Q: An arginine on the target pairs with a binder aspartate and lies against a binder tryptophan. Which proteins are these?

A: The target is a DUF2267 domain-containing protein, and its partner is an 81-residue minibinder. Every structure and outcome here comes from a computer model, with no binding measured experimentally.

Q: I start from the following sequences.

Target: MTTVQPRTLEYTPLGMNMEDSSGMLPGPSEPLEDRLLFLQENMVNFVNQYGLPVVEVALVVSKFIRIITEKLQNTAEESGEELPKSILEPWPIDSDGDAPSIDSFPLDRVLGSVDQDRMDIFDTIIRTILNEAEIPFASAITVLRDWESKIRTQLSESTSPGHLFSPLKLPEGF

Starting binder: MSKEEFFKKAEQLKKDISKFMEKANSVLTEEEKEYLKKISERVEELIKEYKEKPDSEKIKEFKILFVDFLWIRFVIYGKMR

The two are predicted to dock like this:
């Protein structure tokens, strides 16, 4: 997986504020691992600082995973390559505890209660870093799949619709 | 989780998937419909397997299928925006 993917994701509408991103944005010539660390730290800092509910993080992360995997698949098809499972599929998770339960409570009412403004800021932070640091999609997707695994783990242990609004719990050192 | 609780939740998940597919029919792609059908089919298989041999691995798989259904709904919601 290399750097053949498109350079730019489309920006979200108003609400973009680079002051919410942490530190100095690394340039595209910086080592990849530093650019990925910058992305990770800014995502973690924002989620923790504003206490984003797991559902809000899930909605933003799933959107980027969809967009990036679509772009990677198109590129792979044009070059006759196949993408590895680690890119195409969610990573395996372990789930302990009680069985999940979503009662008949309408999920669309629950999703209508999300704070769209802070989700838009989170989206903008990710989008700006990916674009300005020129992080390869093949590398970005592995960060996002790791986030997906943490989100899915917490969701697998949720016992009511209200747990969708519990803050996402990230492991120490994530 | 008790045997009875598992069957109740698994049957409910099948019903919820079916209801969602009816409600979202106009916005689901054929790939998304097939994915949802596969989740529902696997839940049905898991019900049968659990009747024959209850174990914790089947409960773990049920929890993952539940999350798979929840996750695809997040994806569909995001596309409608």
């Amino acid at each position: 997986m290399t750097t053949v993917q498109p350079r730019t994701l489309e920006y979200t509408p108003l609400g973009m504020n680079m002051e919410d991103s942490s530190g100095m944005l690394p340039g595209p010539s910086e080592p990849l691992e530093d650019r990925l660390l910058f992305l990770q730290e800014n995502m973690v800092n924002f989620v923790n600082q504003y206490g984003l509910p797991v559902v809000e993080v899930a909605l933003v992360v799933s959107k980027f995973i969809r967009i990036i995997t679509e772009k990677l698949q198109n590129t792979a098809e044009e070059s006759g390559e196949e993408l590895p499972k680690s890119i195409l599929e969610p990573w395996p998770i372990d789930s302990d505890g009680d069985a999940p339960s979503i009662d008949s409570f309408p999920l669309d009412r629950v999703l209508g209660s999300v704070d769209q403004d802070r989700m838009d800021i989170f989206d903008t932070i990710i989008r700006t870093i990916l674009n300005e640091a020129e992080i390869p999609f093949a590398s970005a997707i592995t960060v996002l799949r790791d986030w997906e695994s943490k989100i899915r783990t917490q969701l697998s242990e949720s016992t009511s619709p209200g747990h969708l609004f519990s803050p996402l719990k990230l492991p120490e050192g994530f | 989780m008790s045997k009875e609780e598992f069957f109740k939740k698994a049957e409910q998940l099948k019903k919820d998937i079916s209801k969602f597919m009816e409600k979202a029919n106009s916005v689901l792609t054929e790939e998304e419909k097939e994915y949802l059908k596969k989740i529902s089919e696997r839940v049905e298989e898991l019900i049968k397997e659990y009747k024959e041999k209850p174990d914790s691995e089947k409960i773990k798989e049920f929890k993952i299928l539940f999350v798979d259904f929840l996750w695809i709904r997040f994806v569909i919601y995001g596309k409608m925006r």

How do they meet?

A: Mainly through the binder's third helix. That arginine is the target's R152, paired with binder D68 and touching binder W71, which also hydrogen-bonds to target E148. Each step changes the binder and is compared with the reference, the best design so far.

Q: What does V75I/Y77F do? V75 grazes the target's S62 and R66, while Y77 rests on its L59 and L111.

A: The pair is predicted to be strongly deleterious. I75 packs against target R66, and F77 keeps L111 but leaves L59. Either extra bulk or the missing hydroxyl could be responsible.

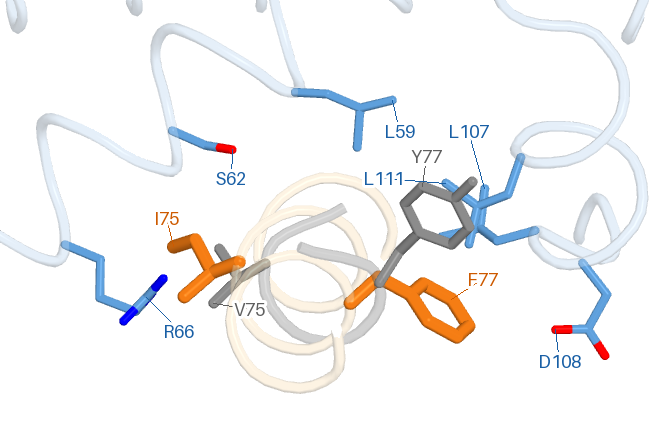
Y77F and V75I near target L59, S62, R66 and L111, with old side chains gray, new ones orange and target residues blue. Here and below, any dashes link polar atoms that lie close in one sampled model; the text goes by what most predictions agree on, which may be fewer bonds.

Q: And F66V/Y77F? Binder F66 lies against P100 and I102 in a target loop, and Y77 on the same leucines.

A: This is predicted to bind far more weakly. V66 reaches only P100, F77 trades target L59 for L107, and binder K63 loses hydrogen bonds to target S95 and D96. Valine may be too short to hold the loop, though Y77F is common to both losses.

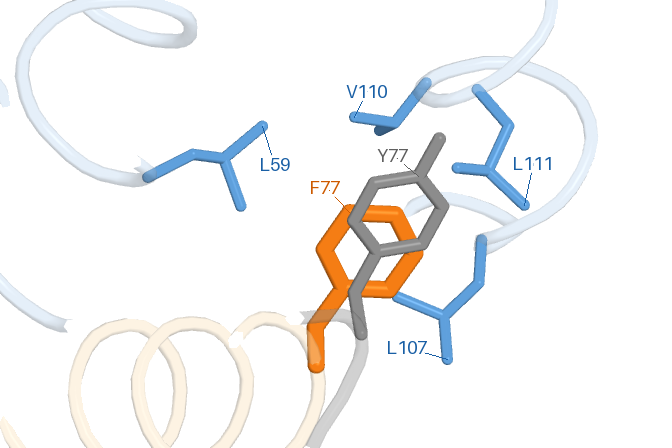
Y77F beside target L59, L107 and L111.

Q: What about K9Q/V75S? K9, in the first helix, touches target A99, and V75 only brushes target S62 and R66.

A: It is predicted to be beneficial and becomes the reference. Q9 hydrogen-bonds to target S101, while S75 nestles against S62 and makes backbone hydrogen bonds with S62 and R66. Small or neutral polar groups plausibly suit these spots, but the credit cannot be divided.

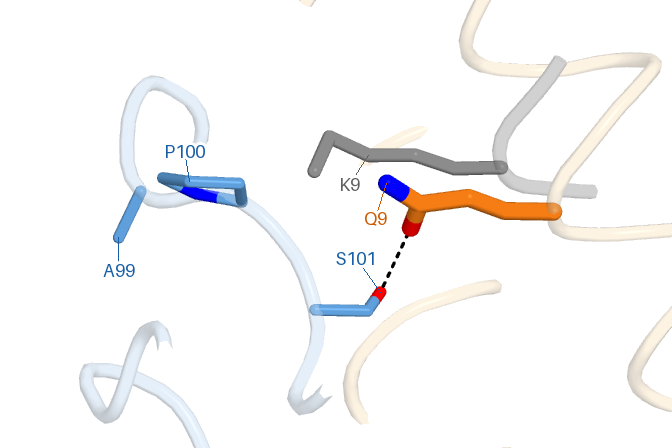
K9Q beside target A99, P100 and S101.

Q: Next is K8R/R73V. K8 has no lasting target contact, and R73 leans on target L107.

A: It is predicted to be neutral, so the reference stays. R8 gains a salt bridge to target D103, perhaps offset by binder E5 sitting near that same negative charge. V73 still touches L107, suggesting that a hydrocarbon surface is enough there.

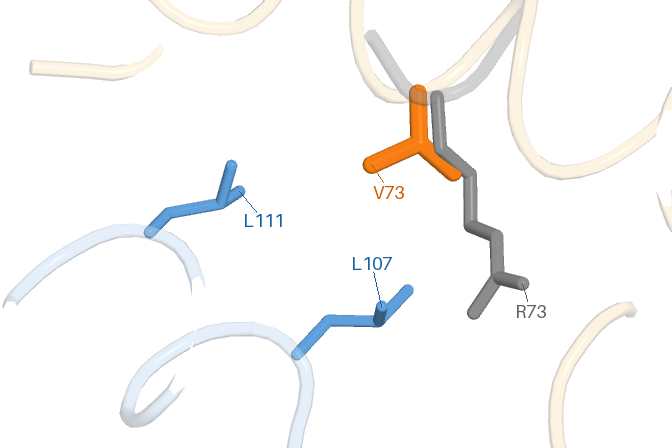
R73V with target L107 and L111.

Q: How does F74I/K79N fare? F74 fills a patch of target V55, A58, L59, L107 and L111, and K79 sits near the like-charged target R66.

A: It is heavily disfavored by the calculation. N79 removes that charge conflict and packs on R66, but I74 no longer reaches V55 or L111, and binder Y77 leaves L59. Poorer filling of the hydrophobic patch is the likelier cause.

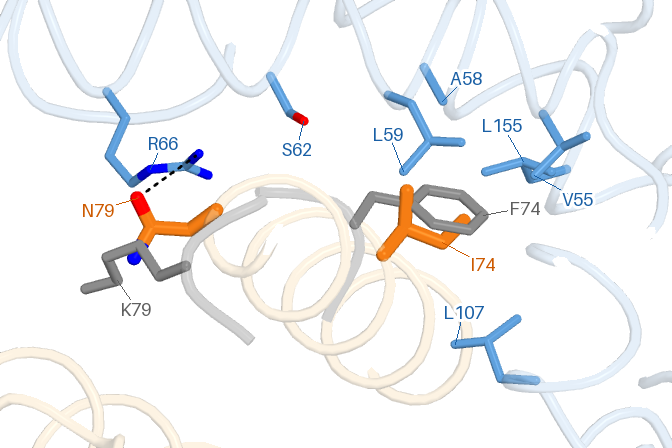
F74I and K79N with target V55, A58, L59, R66 and L107.

Q: And R73E/F74L, where R73 touches target L107 and F74 covers that patch?

A: It underperforms in silico. E73 keeps L107, while L74 holds only V55 and L59. The cost could come from reduced packing or from placing a negative charge beside a hydrophobic surface.

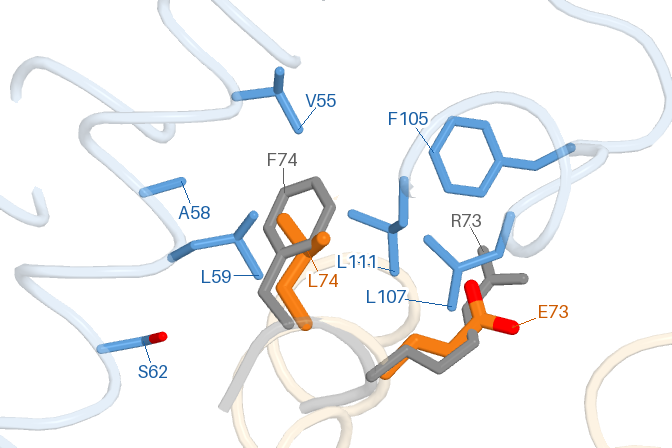
F74L and R73E with target V55, A58, L59, L107 and L111.

Q: What happens with I64M/D68L? I64 packs against target I93, and D68 forms the salt bridge to R152.

A: It is predicted to be severely damaging. The model cannot place this binder reliably, so its contacts are unknown. Leucine cannot pair with arginine's charge, which is a plausible cause, though the methionine may contribute.

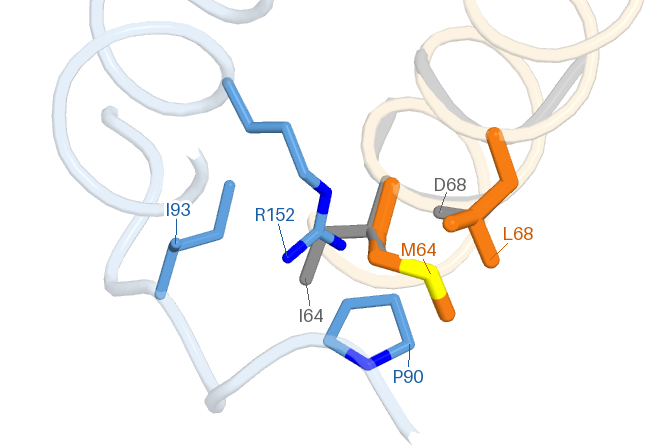
I64M and D68L, overlaid on the reference's pose, near target P90, I93 and R152.

Q: And F62L/I64T? Binder F62 makes no consistent target contact, while I64 sits on target I93.

A: The pair is predicted to bind much more weakly. L62 also stays clear of the target, and T64 gives up I93, merely skimming R152. Threonine is probably too small and polar to replace isoleucine here.

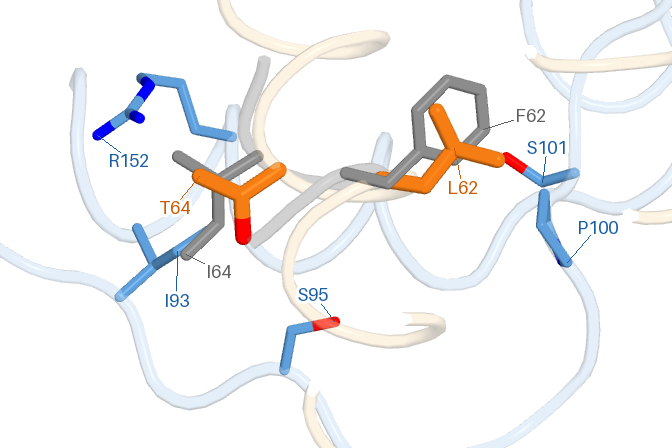
I64T and F62L near target I93, S101 and R152.

Q: What of F62Y/F74V, again changing the non-contacting F62, along with F74 in the hydrophobic patch?

A: It underperforms badly in silico. Y62 finds no stable partner, and V74 retains only target A58 and L59. Like isoleucine, valine branches close to the backbone, and it seems unable to span the patch.

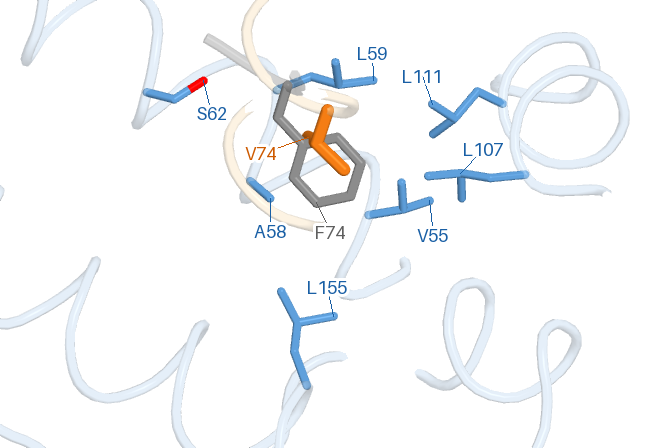
F74V among target V55, A58, L59, L107 and L111.

Q: How about F62L/R73V? F62 is off the interface, and R73 lies on target L107.

A: It is predicted to be tolerated, leaving the reference unchanged. L62 remains out of contact, V73 keeps L107, and binder F66 picks up target F105. Since F62L passes here, I64T probably explains the large loss when those two are combined.

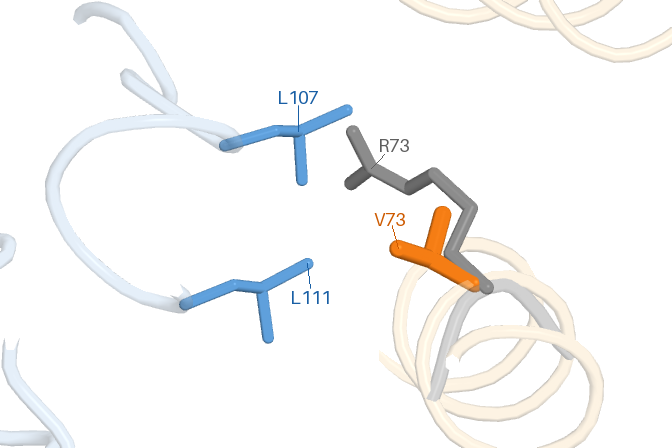
R73V next to target L107 and L111.

Q: And K58L/G78D? Neither binder residue has a steady contact with the target.

A: This is predicted to be advantageous and becomes the reference. L58 makes no stable contact, and D78 just grazes target K63. Elsewhere, target R66 gains a salt bridge from binder E32 and a backbone hydrogen bond with binder V27, while binder S75 swaps its hydrogen bond to R66 for packing. Better engagement of that arginine may explain the gain, but the contacts do not show which change brings it about.

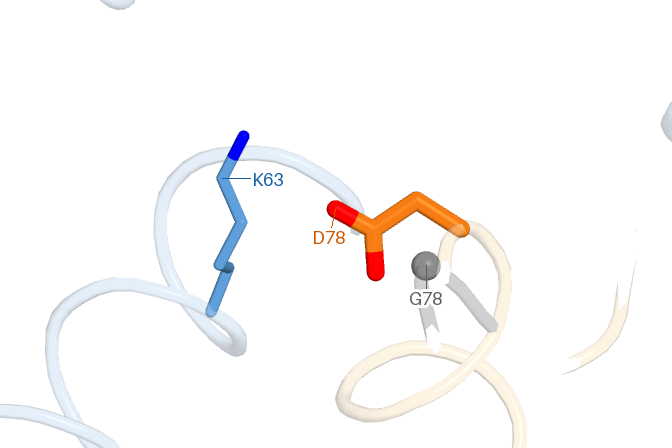
G78D beside target K63.

Q: What does I64K/S75F do? I64 rests on target I93, and S75 fits against target S62 and R66, with a backbone hydrogen bond to S62.

A: It is strongly disfavored by the calculation. K64 hardly reaches I93. F75 spreads over target S62, I65 and R66, but R66 loses its bonds to binder V27 and E32. The ring may crowd that arginine, and lysine is a poor hydrophobic substitute.

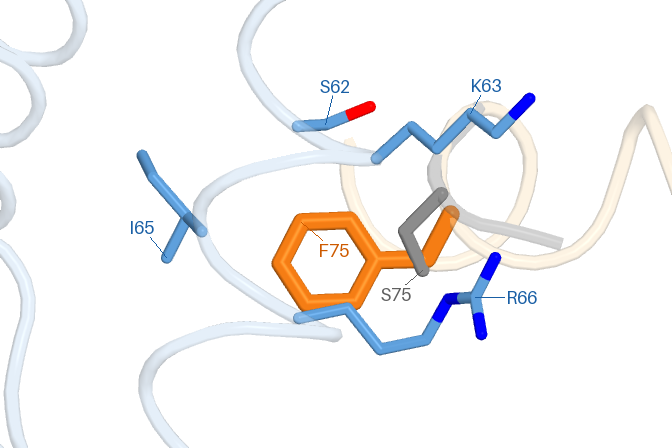
S75F with target S62, K63, I65 and R66.

Q: And F62Y/F74L? F62 now brushes target S101, and F74 still covers the patch.

A: The combination is predicted to be neutral, and the reference is kept. Y62 touches target A99, while L74 holds V55, L59 and L111. Leucine can apparently serve here, so R73E may account for the earlier loss with F74L, although the reference differs and Y62 could be compensating.

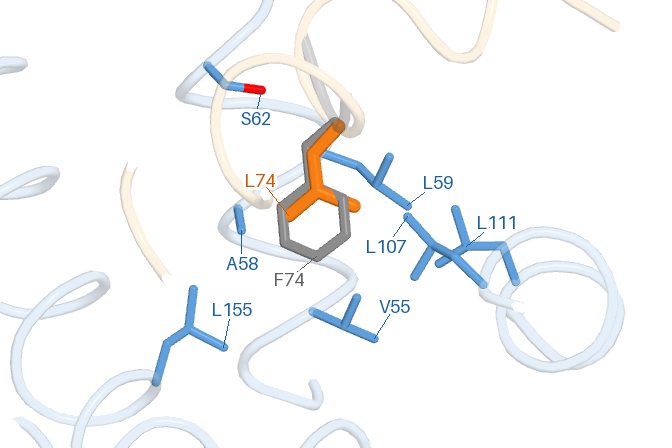
F74L among target V55, A58, L59, L107 and L111.

Q: What about K63Y/F66V? Binder K63 hydrogen-bonds to target S95, and binder F66 packs against target I102.

A: It is predicted to be highly deleterious. Y63 lies along target G97, A99 and P100 without the S95 bond, and V66 scarcely meets I102. Both changes plausibly loosen the hold on this loop.

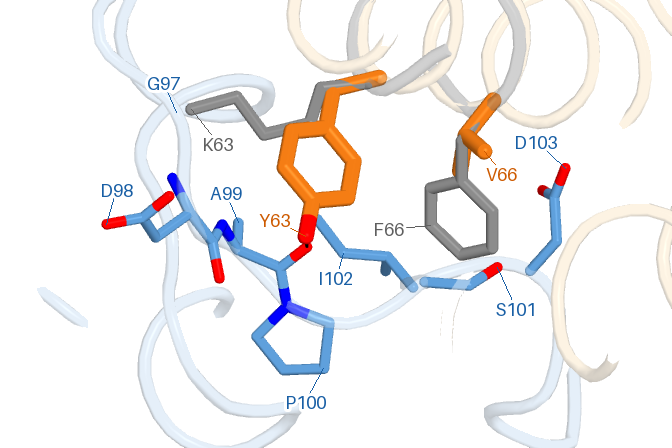
K63Y and F66V along the target loop from G97 to D103.

Q: And R73Y/S75K? R73 touches target L107, and S75 sits against target S62 and R66.

A: It is predicted to bind far more weakly. Y73 adds target L111 and a hydrogen bond to D108, and binder D78 pairs with target R66. However, although K75 makes a backbone hydrogen bond to R66, that arginine again loses binder V27 and E32. A long, positive side chain may displace it, outweighing the new contacts.

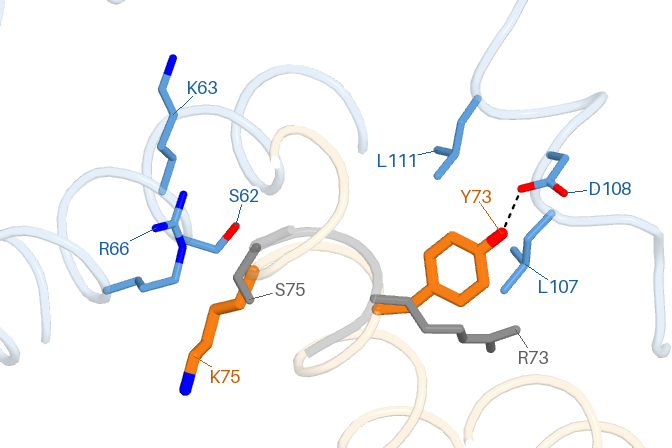
S75K and R73Y with target S62, R66, L107, D108 and L111.

Q: Which design is best overall?

A: The one carrying K9Q/K58L/V75S/G78D, which has a confidently modelled interface and is predicted to bind much more tightly than the start.

Final binder: MSKEEFFKQAEQLKKDISKFMEKANSVLTEEEKEYLKKISERVEELIKEYKEKPDSELIKEFKILFVDFLWIRFSIYDKMR

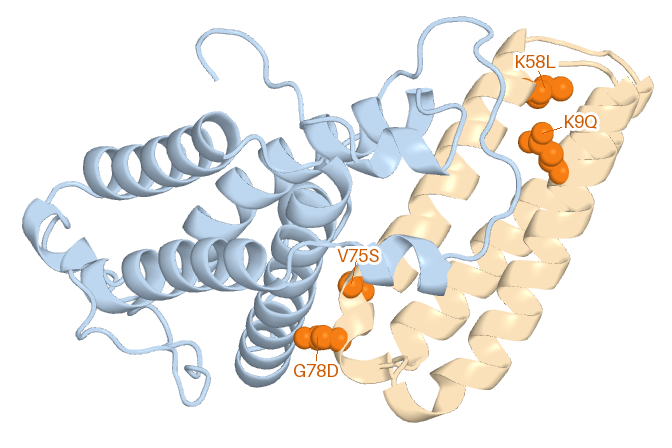
The whole final complex, with the target pale blue, the binder pale orange and side chains that differ from the start as orange spheres.

Q: What does this target want from a binder?

A: The predictions favor a helix with well-fitted hydrophobic side chains: phenylalanine, or possibly leucine, at binder position 74 for the patch around target L59, isoleucine at 64 for target I93, and phenylalanine at 66 for target I102. Binder W71, never varied, lies between target A58 and R152 and bonds to E148. Binder Y77 also seems worth keeping, against target L59 and L111.

Around this core, they favor polar partners: binder D68 for target R152, binder K63 for target S95, binder Q9 for target S101, and a small serine at 75, which appears to leave target R66 free to meet binder V27 and E32. The best design also carries L58 and D78, whose roles are unclear. Binder position 62 accepts leucine or tyrosine, and 73 accepts valine.

Disfavored designs carry valine or isoleucine at 74, valine at 66, polar residues at 64, bulk at 75 or no acid at 68. Because the changes come in pairs, each of these preferences remains an inference.